# Mutations in a minibinder against mitochondrial ClpP

A phenylalanine on a largely hydrophobic, helical surface marked the binding site on the target, mitochondrial ATP-dependent Clp protease proteolytic subunit 1 from Caenorhabditis elegans.

Target sequence: IPFVIDNEGKGERTYDIYSRLLRDRIVCLMTPVDDFIASALIAQLLFLQSESGKKPIHMYINSPGGSVTAGLAIYDTIQMISAPVSTWVIGQASSMGSLLLCAGEKGMRSALPNSRIMVHQPSGGAQGTCSDIVIRAEEITRLKRRLNEIYVHHTGMSYDEIEKTLDRDRFMSAHEALKFGLVDQIETHNGSMPSD

Starting minibinder, 81 residues: MSRLVRLMARLLRRLGITDAQVRRIMRRYNRMAKGKTIETQKKILFLLIARAILVYAPEAFDEEQRRDFLERIDDKLDELA

Folding the sequences together gives this model.
């Protein structure tokens, strides 16, 4: 089910679809990750948490990733709330999308069979004086370590294996992602939407 | 609760909400949470944070959908008052 964000909010039934999905505790990440989508998702997660801290929230992911800091804001919210978050990759979960995929409740992280998952280290650049460049390099290094630690926590893989795998873009099938520990199951025969 | 409140305040700042706006949100939280159970205090906090995002952060929703979402939040807050 596509998720479309319209800055002016004009005219399409897509808002009706998202209002309907929210009533079923379904939130969608169907775009690159930026501050705009992060704000929407965080507001939805907190609202659903306030309605029930026990019923699952279902997050559907089809995203190439994007802003690390926006993605981490969503991640922190998922980890902070008590409602379990079930994650589903449909299409792709790349970069920050894959981090959010694996951040779901253990046992409740699912991939559809033709999904593509990709992991990699963060990228960035720096310019300025030698000191400015060092400062920025140190910051992205700290960020890389933190992101790797998140993947370690959710996959159970060693830090060294995570760092090695994420050194370059690593594309995975749904089965490879399952073996790597990013998801818990591949939904084939029972791919029905959660009803409750 | 004080740890959760600090975490939520950092979240709002990360989303670009100003310190003045965060202080206003937290004053309302403190007033509403007084005398409530921990469970109710958490609900109030999360609703006020979601509300602040819809009011102050860049919008993802059309104006009518945002207004409807704010009304749902405000109705829940009134129930908890």
């Amino acid at each position: 089910i596509p998720f479309v964000i319209d800055n002016e909010g004009k005219g399409e039934r897509t808002y009706d679809i998202y209002s309907r999905l929210l009533r079923d505790r379904i939130v969608c990440l169907m775009t690159p990750v930026d501050d705009f989508i992060a704000s929407a998702l965080i507001a939805q997660l907190l609202f659903l948490q306030s309605e029930s801290g026990k019923k699952p929230i279902h997050m559907y992911i089809n995203s190439p990733g994007g802003s690390v800091t926006a993605g981490l804001a969503i991640y922190d919210t998922i980890q902070m709330i008590s409602a379990p978050v079930s994650t589903w990759v449909i299409g792709q979960a790349s970069s920050m999308g894959s981090l959010l995929l694996c951040a779901g409740e253990k046992g409740m992280r699912s991939a559809l069979p033709n999904s593509r998952i990709m992991v990699h280290q963060p990228s960035g650049g720096a310019q300025g004086t030698c000191s400015d460049i060092v400062i920025r390099a140190e910051e992205i290094t700290r960020l890389k370590r933190r992101l790797n630690e998140i993947y370690v926590h959710h996959t159970g893989m060693s830090y060294d294996e995570i760092e090695k795998t994420l050194d370059r873009d690593r594309f995975m099938s749904a089965h490879e992602a399952l073996k790597f520990g990013l998801v818990d199951q591949i939904e084939t025969h029972n791919g029905s939407m959660p009803s409750d | 609760m004080s740890r959760l409140v600090r975490l939520m305040a950092r979240l709002l700042r990360r989303l670009g909400i100003t310190d003045a706006q965060v202080r206003r949100i937290m004053r309302r939280y403190n007033r509403m949470a007084k005398g409530k159970t921990i469970e109710t205090q958490k609900k109030i906090l999360f609703l006020l944070i979601a509300r602040a995002i819809l009011v102050y952060a860049p919008e993802a929703f059309d104006e009518e959908q945002r207004r409807d979402f704010l009304e749902r939040i405000d109705d829940k807050l009134d129930e908890l008052a």

That phenylalanine, Phe47, lay against helix 4 of the starting binder. Binder helix 3 ran along the target from Ser39 to Ser50, and helix 1 reached target Ile42, Leu46 and Met80. All structures and outcomes came from computational prediction, and none was measured. Each mutant was built from and compared with the baseline, meaning the best design up to that point.

## 1. I25V

I25V was favored by the calculation and entered the baseline. Neither isoleucine nor the smaller valine made a persistent target contact from this helix 2 position, so the contacts did not explain the gain.

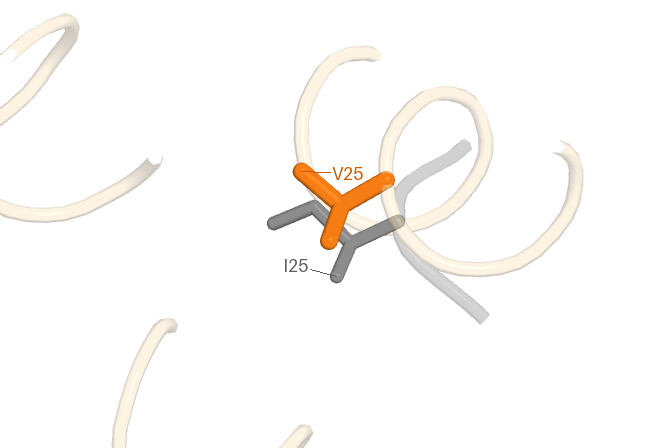
I25V, with the old side chain in gray and the new in orange; target residues, blue in close-ups, are too distant to appear here. Dashes in these pictures mark polar contacts in a single prediction; a bond that most other predictions lack is treated as absent in the text.

## 2. L7Y, I49D and I53G

With L7Y, I49D and I53G, predicted affinity was far lower, and the baseline was retained. Binder Leu7 in helix 1 had rested on target Met80. In helix 3, Ile49 had covered target Leu46, and Ile53 target Ser39, Ile42 and Ala43. The mutant could not be placed reliably on the target. A charge beside leucine or a gap left by glycine may have disrupted the packing, but no mutation was tested alone.

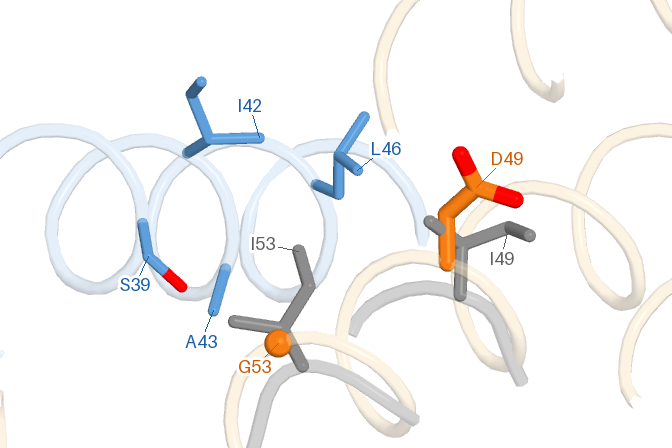
I53G and I49D with target Ser39, Ile42, Ala43 and Leu46.

## 3. L15I and F69L

The L15I and F69L mutant was expected to be a stronger binder and became the baseline. In helix 1, residue 15 only grazed target Ser39 in either form. In helix 4, Leu69 kept target Leu22 and Phe47 but fell short of Ala43 and Gln44. Binder Asp68 gained a salt bridge to target Arg23 and binder Glu64 met target Phe3, which may have offset the reduced packing.

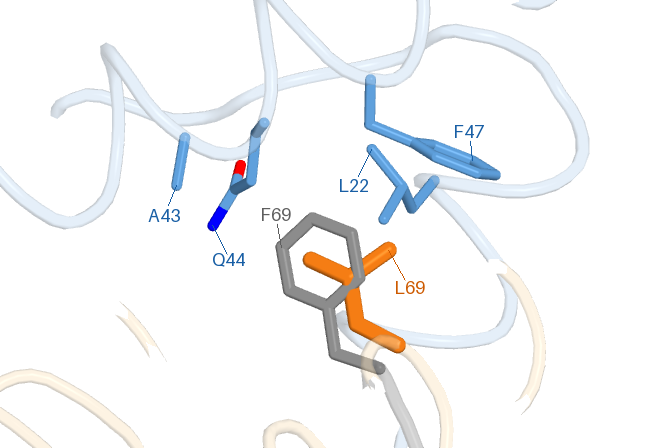
F69L with target Leu22, Ala43, Gln44 and Phe47.

## 4. L69F and R72I

L69F with R72I was strongly disfavored by the calculation, and neither was kept. Binder Arg72 in helix 4 had lain against target Phe47 and formed a salt bridge with Glu51, although close to the like-charged Arg23. No trustworthy binding arrangement emerged for the mutant. Because earlier designs had accommodated Phe69, the branched Ile72, alone or beside that ring, seemed the likelier cause.

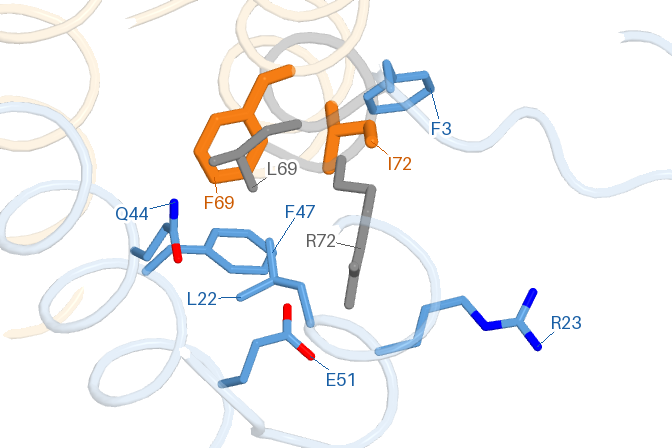
R72I and L69F with target Phe3, Leu22, Arg23, Gln44, Phe47 and Glu51.

## 5. R10A, I15L, Q65F and R72T

Together, R10A, I15L, Q65F and R72T were expected to hurt greatly and were discarded. In helix 1, residue 10 stayed off the interface and Leu15 settled against target Ser39. In helix 4, Phe65 replaced a loosely engaged glutamine and contacted target Tyr15, Tyr18, Ser19, Leu22 and Gln44. Thr72 kept target Phe47, but the salt bridges from binder residues 72 and 68 to target Glu51 and Arg23 vanished. The extra packing apparently could not compensate, although the cause was not isolated.

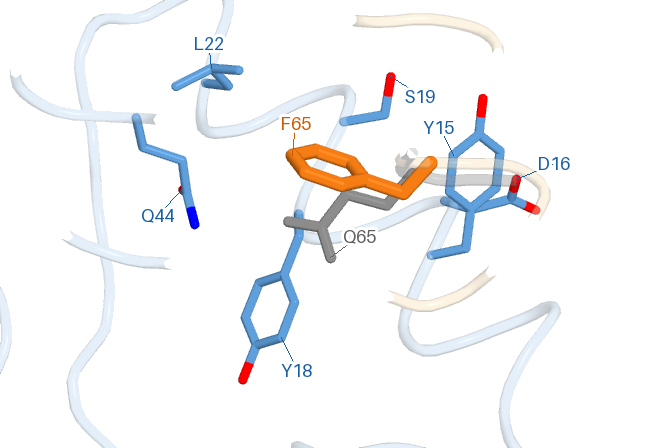
Q65F with target Tyr15, Asp16, Tyr18, Ser19, Leu22 and Gln44.

## 6. A57Q, Q65Y and L69F

A57Q, Q65Y and L69F gave higher predicted affinity, and all were carried forward. Gln57, in a binder loop, formed a hydrogen bond to target Ser39, where alanine had made no lasting contact. Tyr65 lay against target Tyr18 and Ser19 and hydrogen-bonded to Gln44, while Phe69 regained target Ala43 and Gln44. Tyrosine may have suited this partly polar patch by adding a hydroxyl to the ring, but the gain belonged to the whole set.

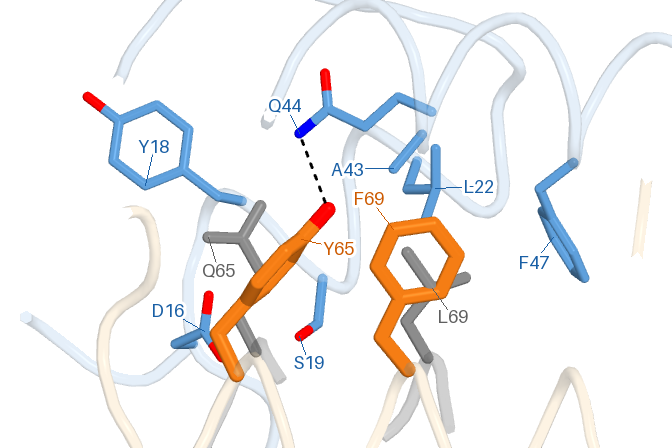
Q65Y and L69F with target Tyr18, Ser19, Leu22, Ala43, Gln44 and Phe47.

## 7. I53H and E59Q

The mutant carrying I53H and E59Q was expected to be a weaker binder and was set aside. His53 held target Ser39 and Ile42 but lost Ala43, and binder Gln57 lost its hydrogen bond to Ser39. Loop residue 59 stayed on target Phe36. The polar, flat histidine probably fitted this spot less well than isoleucine, though removing the charge at 59 could also have mattered.

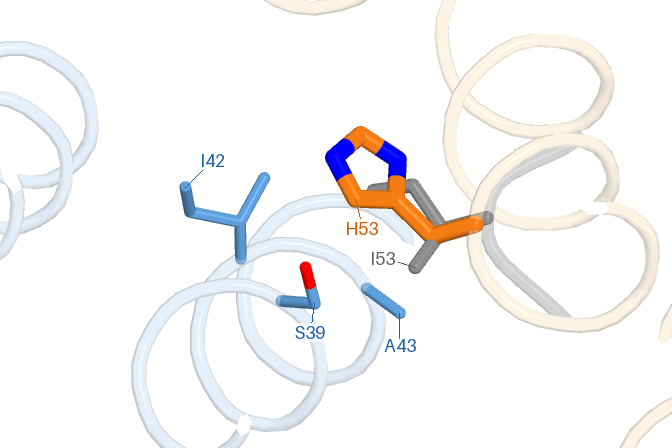
I53H with target Ser39, Ile42 and Ala43.

## 8. L47M

L47M left predicted affinity about the same, so leucine stayed. Both side chains reached from binder helix 3 to target Phe47 and Ser50, suggesting that either medium-sized hydrophobic residue could serve. Elsewhere, the backbone of binder Lys43 gained a hydrogen bond to target Ser50, while binder Glu64 approached like charges on target Asp6 and Glu12.

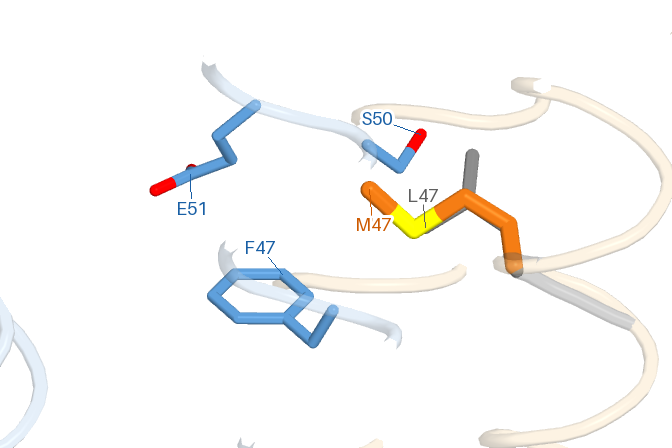
L47M with target Phe47, Ser50 and Glu51.

## 9. I15L and E64G

I15L and E64G were expected to help slightly and joined the baseline. Binder Ile15 had only brushed target Ser39 and Ile42, whereas leucine packed against Ile42. Residue 64 in helix 4 had no stable contact before or after. A closer hydrophobic fit was plausible, but the opposite exchange had accompanied a gain in mutant 3, leaving the preference at 15 uncertain.

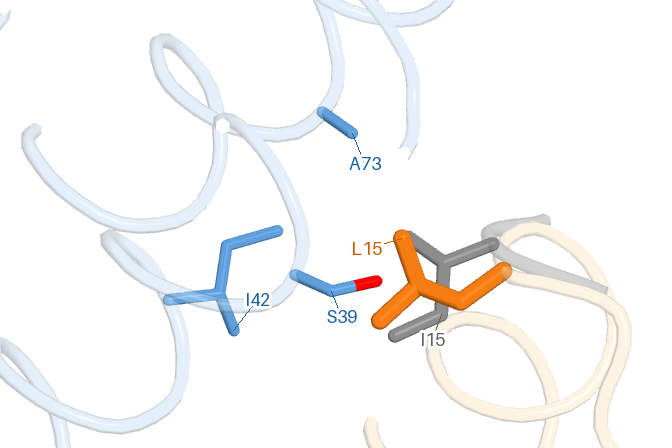
I15L with target Ser39, Ile42 and Ala73.

## 10. K43R and D75E

The calculation was essentially indifferent to K43R with D75E, and the baseline stood. Arg43 in helix 3 hydrogen-bonded to the backbone of target Ser50, which lysine had only skimmed, while residue 75 in helix 4 remained unengaged. Binder Lys76 gained a salt bridge to target Glu51, but helix 1 lost contacts with target Leu46, Thr69 and Leu72, perhaps cancelling the benefit.

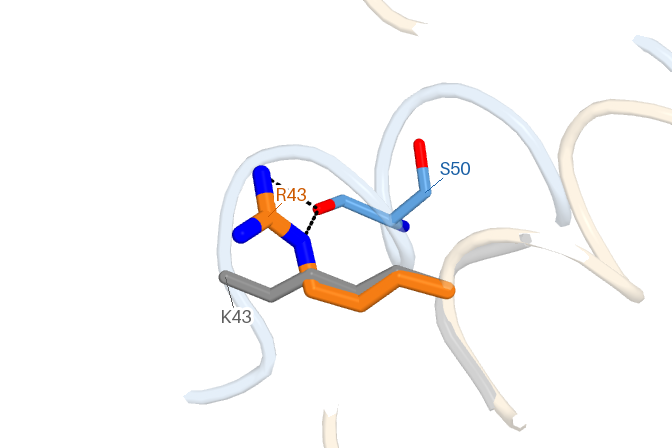
K43R with target Ser50.

## 11. Q57M and D62E

Q57M and D62E were expected neither to help nor to hurt and were not adopted. Met57 traded the hydrogen bond to target Ser39 for packing. Glu62, at a previously unengaged loop position, hydrogen-bonded to the backbone of target Ile1 but neared the like-charged Asp16. Binder Arg14 switched its salt bridge from target Asp76 to Asp35. These exchanges appeared to balance.

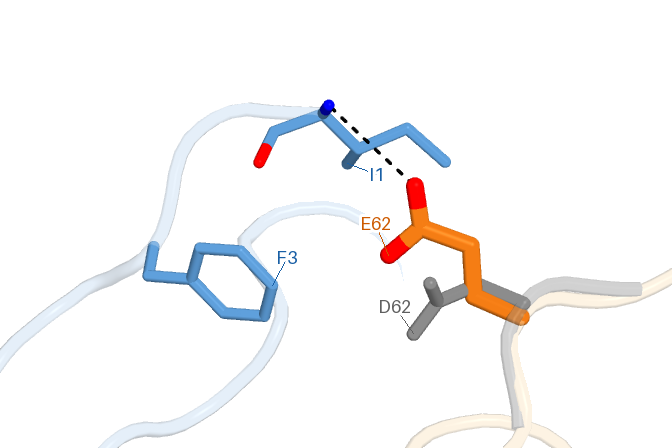
D62E with target Ile1 and Phe3.

## 12. I49G, E63P, E71R and R72T

The combination of I49G, E63P, E71R and R72T was slightly favored by the calculation and became the baseline. Gly49 kept little contact with target Leu46, and helix 4 residues 63 and 71 remained off the interface. Thr72 stayed on target Phe47, giving up the Glu51 salt bridge but escaping the like charge of Arg23. Binder Lys43 and Phe46 engaged target Ser50, and Ala50 reached target Phe47, while some packing on target Met80 was lost. These new helix 3 contacts may have outweighed the losses.

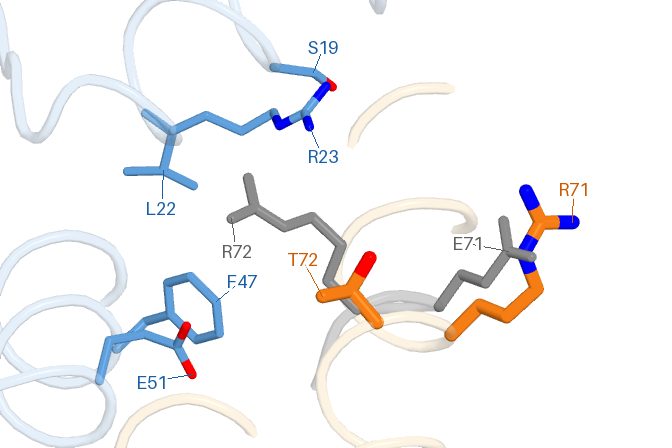
R72T and E71R with target Ser19, Leu22, Arg23, Phe47 and Glu51.

## 13. A50G and Y65L

After A50G and Y65L, predicted affinity was lower, and both were dropped. Binder Ala50 in helix 3 had fitted against target Ala43 and Phe47, whereas glycine made only glancing contacts. Leu65 still met target Tyr15 and Tyr18 and added Phe3, but lacked the hydrogen bond to Gln44. Losing either the methyl group or that bond could have accounted for the decline.

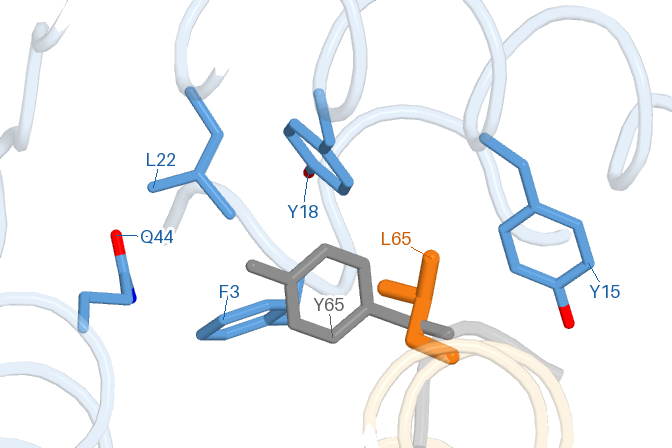
Y65L with target Phe3, Tyr15, Tyr18, Leu22 and Gln44.

## 14. K43Y

K43Y made no appreciable difference to predicted affinity, and lysine was retained. The tyrosine leaned on target Ser50 instead of hydrogen-bonding to its backbone. Packing was gained at target Ala73 and Leu46, but binder Tyr65 drew away from target Tyr15 and Tyr18. As with arginine in mutant 10, position 43 seemed tolerant.

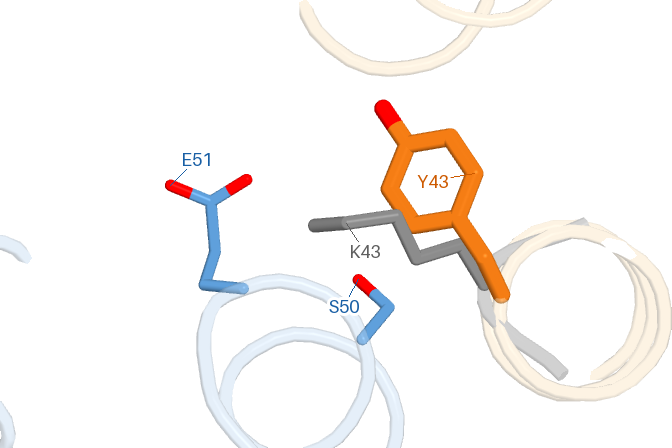
K43Y with target Ser50 and Glu51.

## 15. Y65M and D68E

Y65M with D68E was disfavored by the calculation and went no further. Met65 scarcely reached target Asp16 and Tyr18, giving up the tyrosine's aromatic packing and its hydrogen bond to Gln44. Nearby in helix 4, Glu68 lost the aspartate's contact with target Tyr15. This again pointed to the value of Tyr65, although the two effects were not separated.

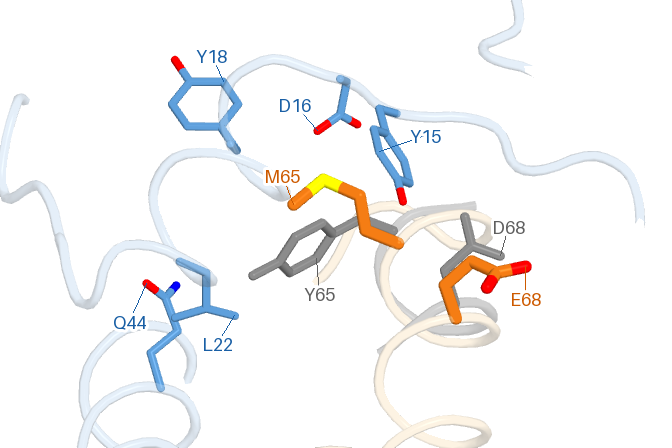
Y65M and D68E with target Tyr15, Asp16, Tyr18, Leu22 and Gln44.

## 16. L4M and F46H

The L4M and F46H mutant was expected to be a slightly weaker binder and was not kept. Met4 in helix 1 lost the leucine's contact with target Met80. His46 in helix 3 met target Leu46, Gln49 and Ser50 as phenylalanine had, but with a more polar ring. Reduced hydrophobic coverage may have explained the small decline, along with lost packing by binder Ala50 and Tyr65.

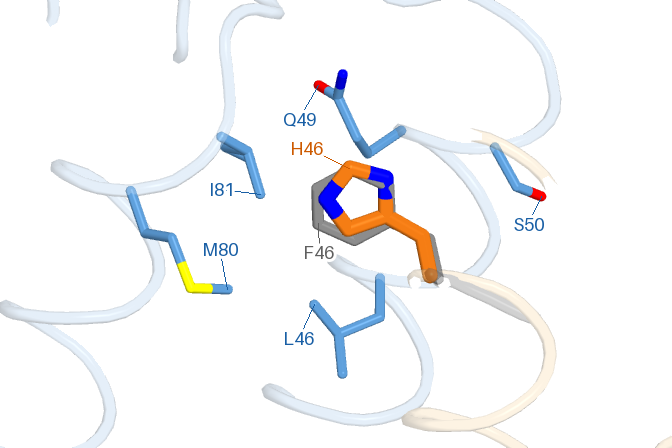
F46H with target Leu46, Gln49, Ser50, Met80 and Ile81.

## The resulting design and the target's preferences

Mutant 12 was the best design overall, with far higher predicted affinity than the start. It differed from the start by I25V, I49G, A57Q, E63P, E64G, Q65Y, E71R and R72T.

Final sequence: MSRLVRLMARLLRRLGITDAQVRRVMRRYNRMAKGKTIETQKKILFLLGARAILVYQPEAFDPGYRRDFLRTIDDKLDELA

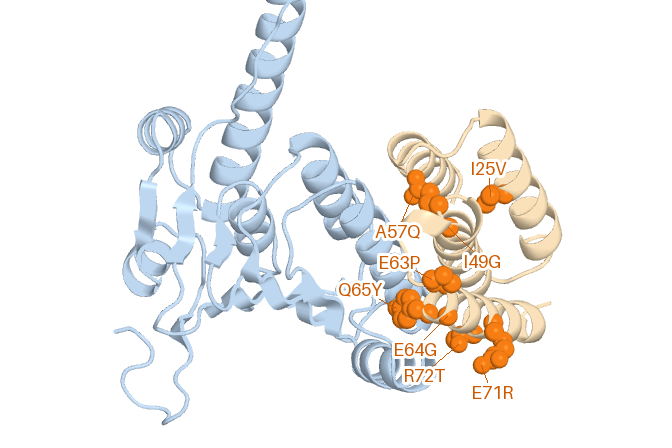
The final complex, with the target in pale blue, the binder in pale orange and side chains that differ from the start as orange spheres.

The predictions favored a hydrophobic binder face edged with hydrogen bonds. Binder Leu47, Ala50, Phe69 and Ile73 surrounded target Phe47, with leucine also acceptable at 69. Binder Ile53 covered target Ile42 and Ala43, while Phe46 and the nonpolar side of helix 1 covered target Leu46 and Met80. At binder position 65, the preferred designs carried tyrosine, which combined aromatic packing with a hydrogen bond to target Gln44. At the rim, binder Arg14 and Lys76 paired with target Asp76 and Glu51.

Binder position 43 accepted varied side chains, 47 and 57 accepted methionine, and threonine at 72 appeared in both a favored and a strongly disfavored combination. The calculations argued against glycine or histidine at 53, aspartate at 49, glycine at 50, isoleucine at 72, and nonpolar replacements for Tyr65. Each of these cautions was an inference from mutants with several changes.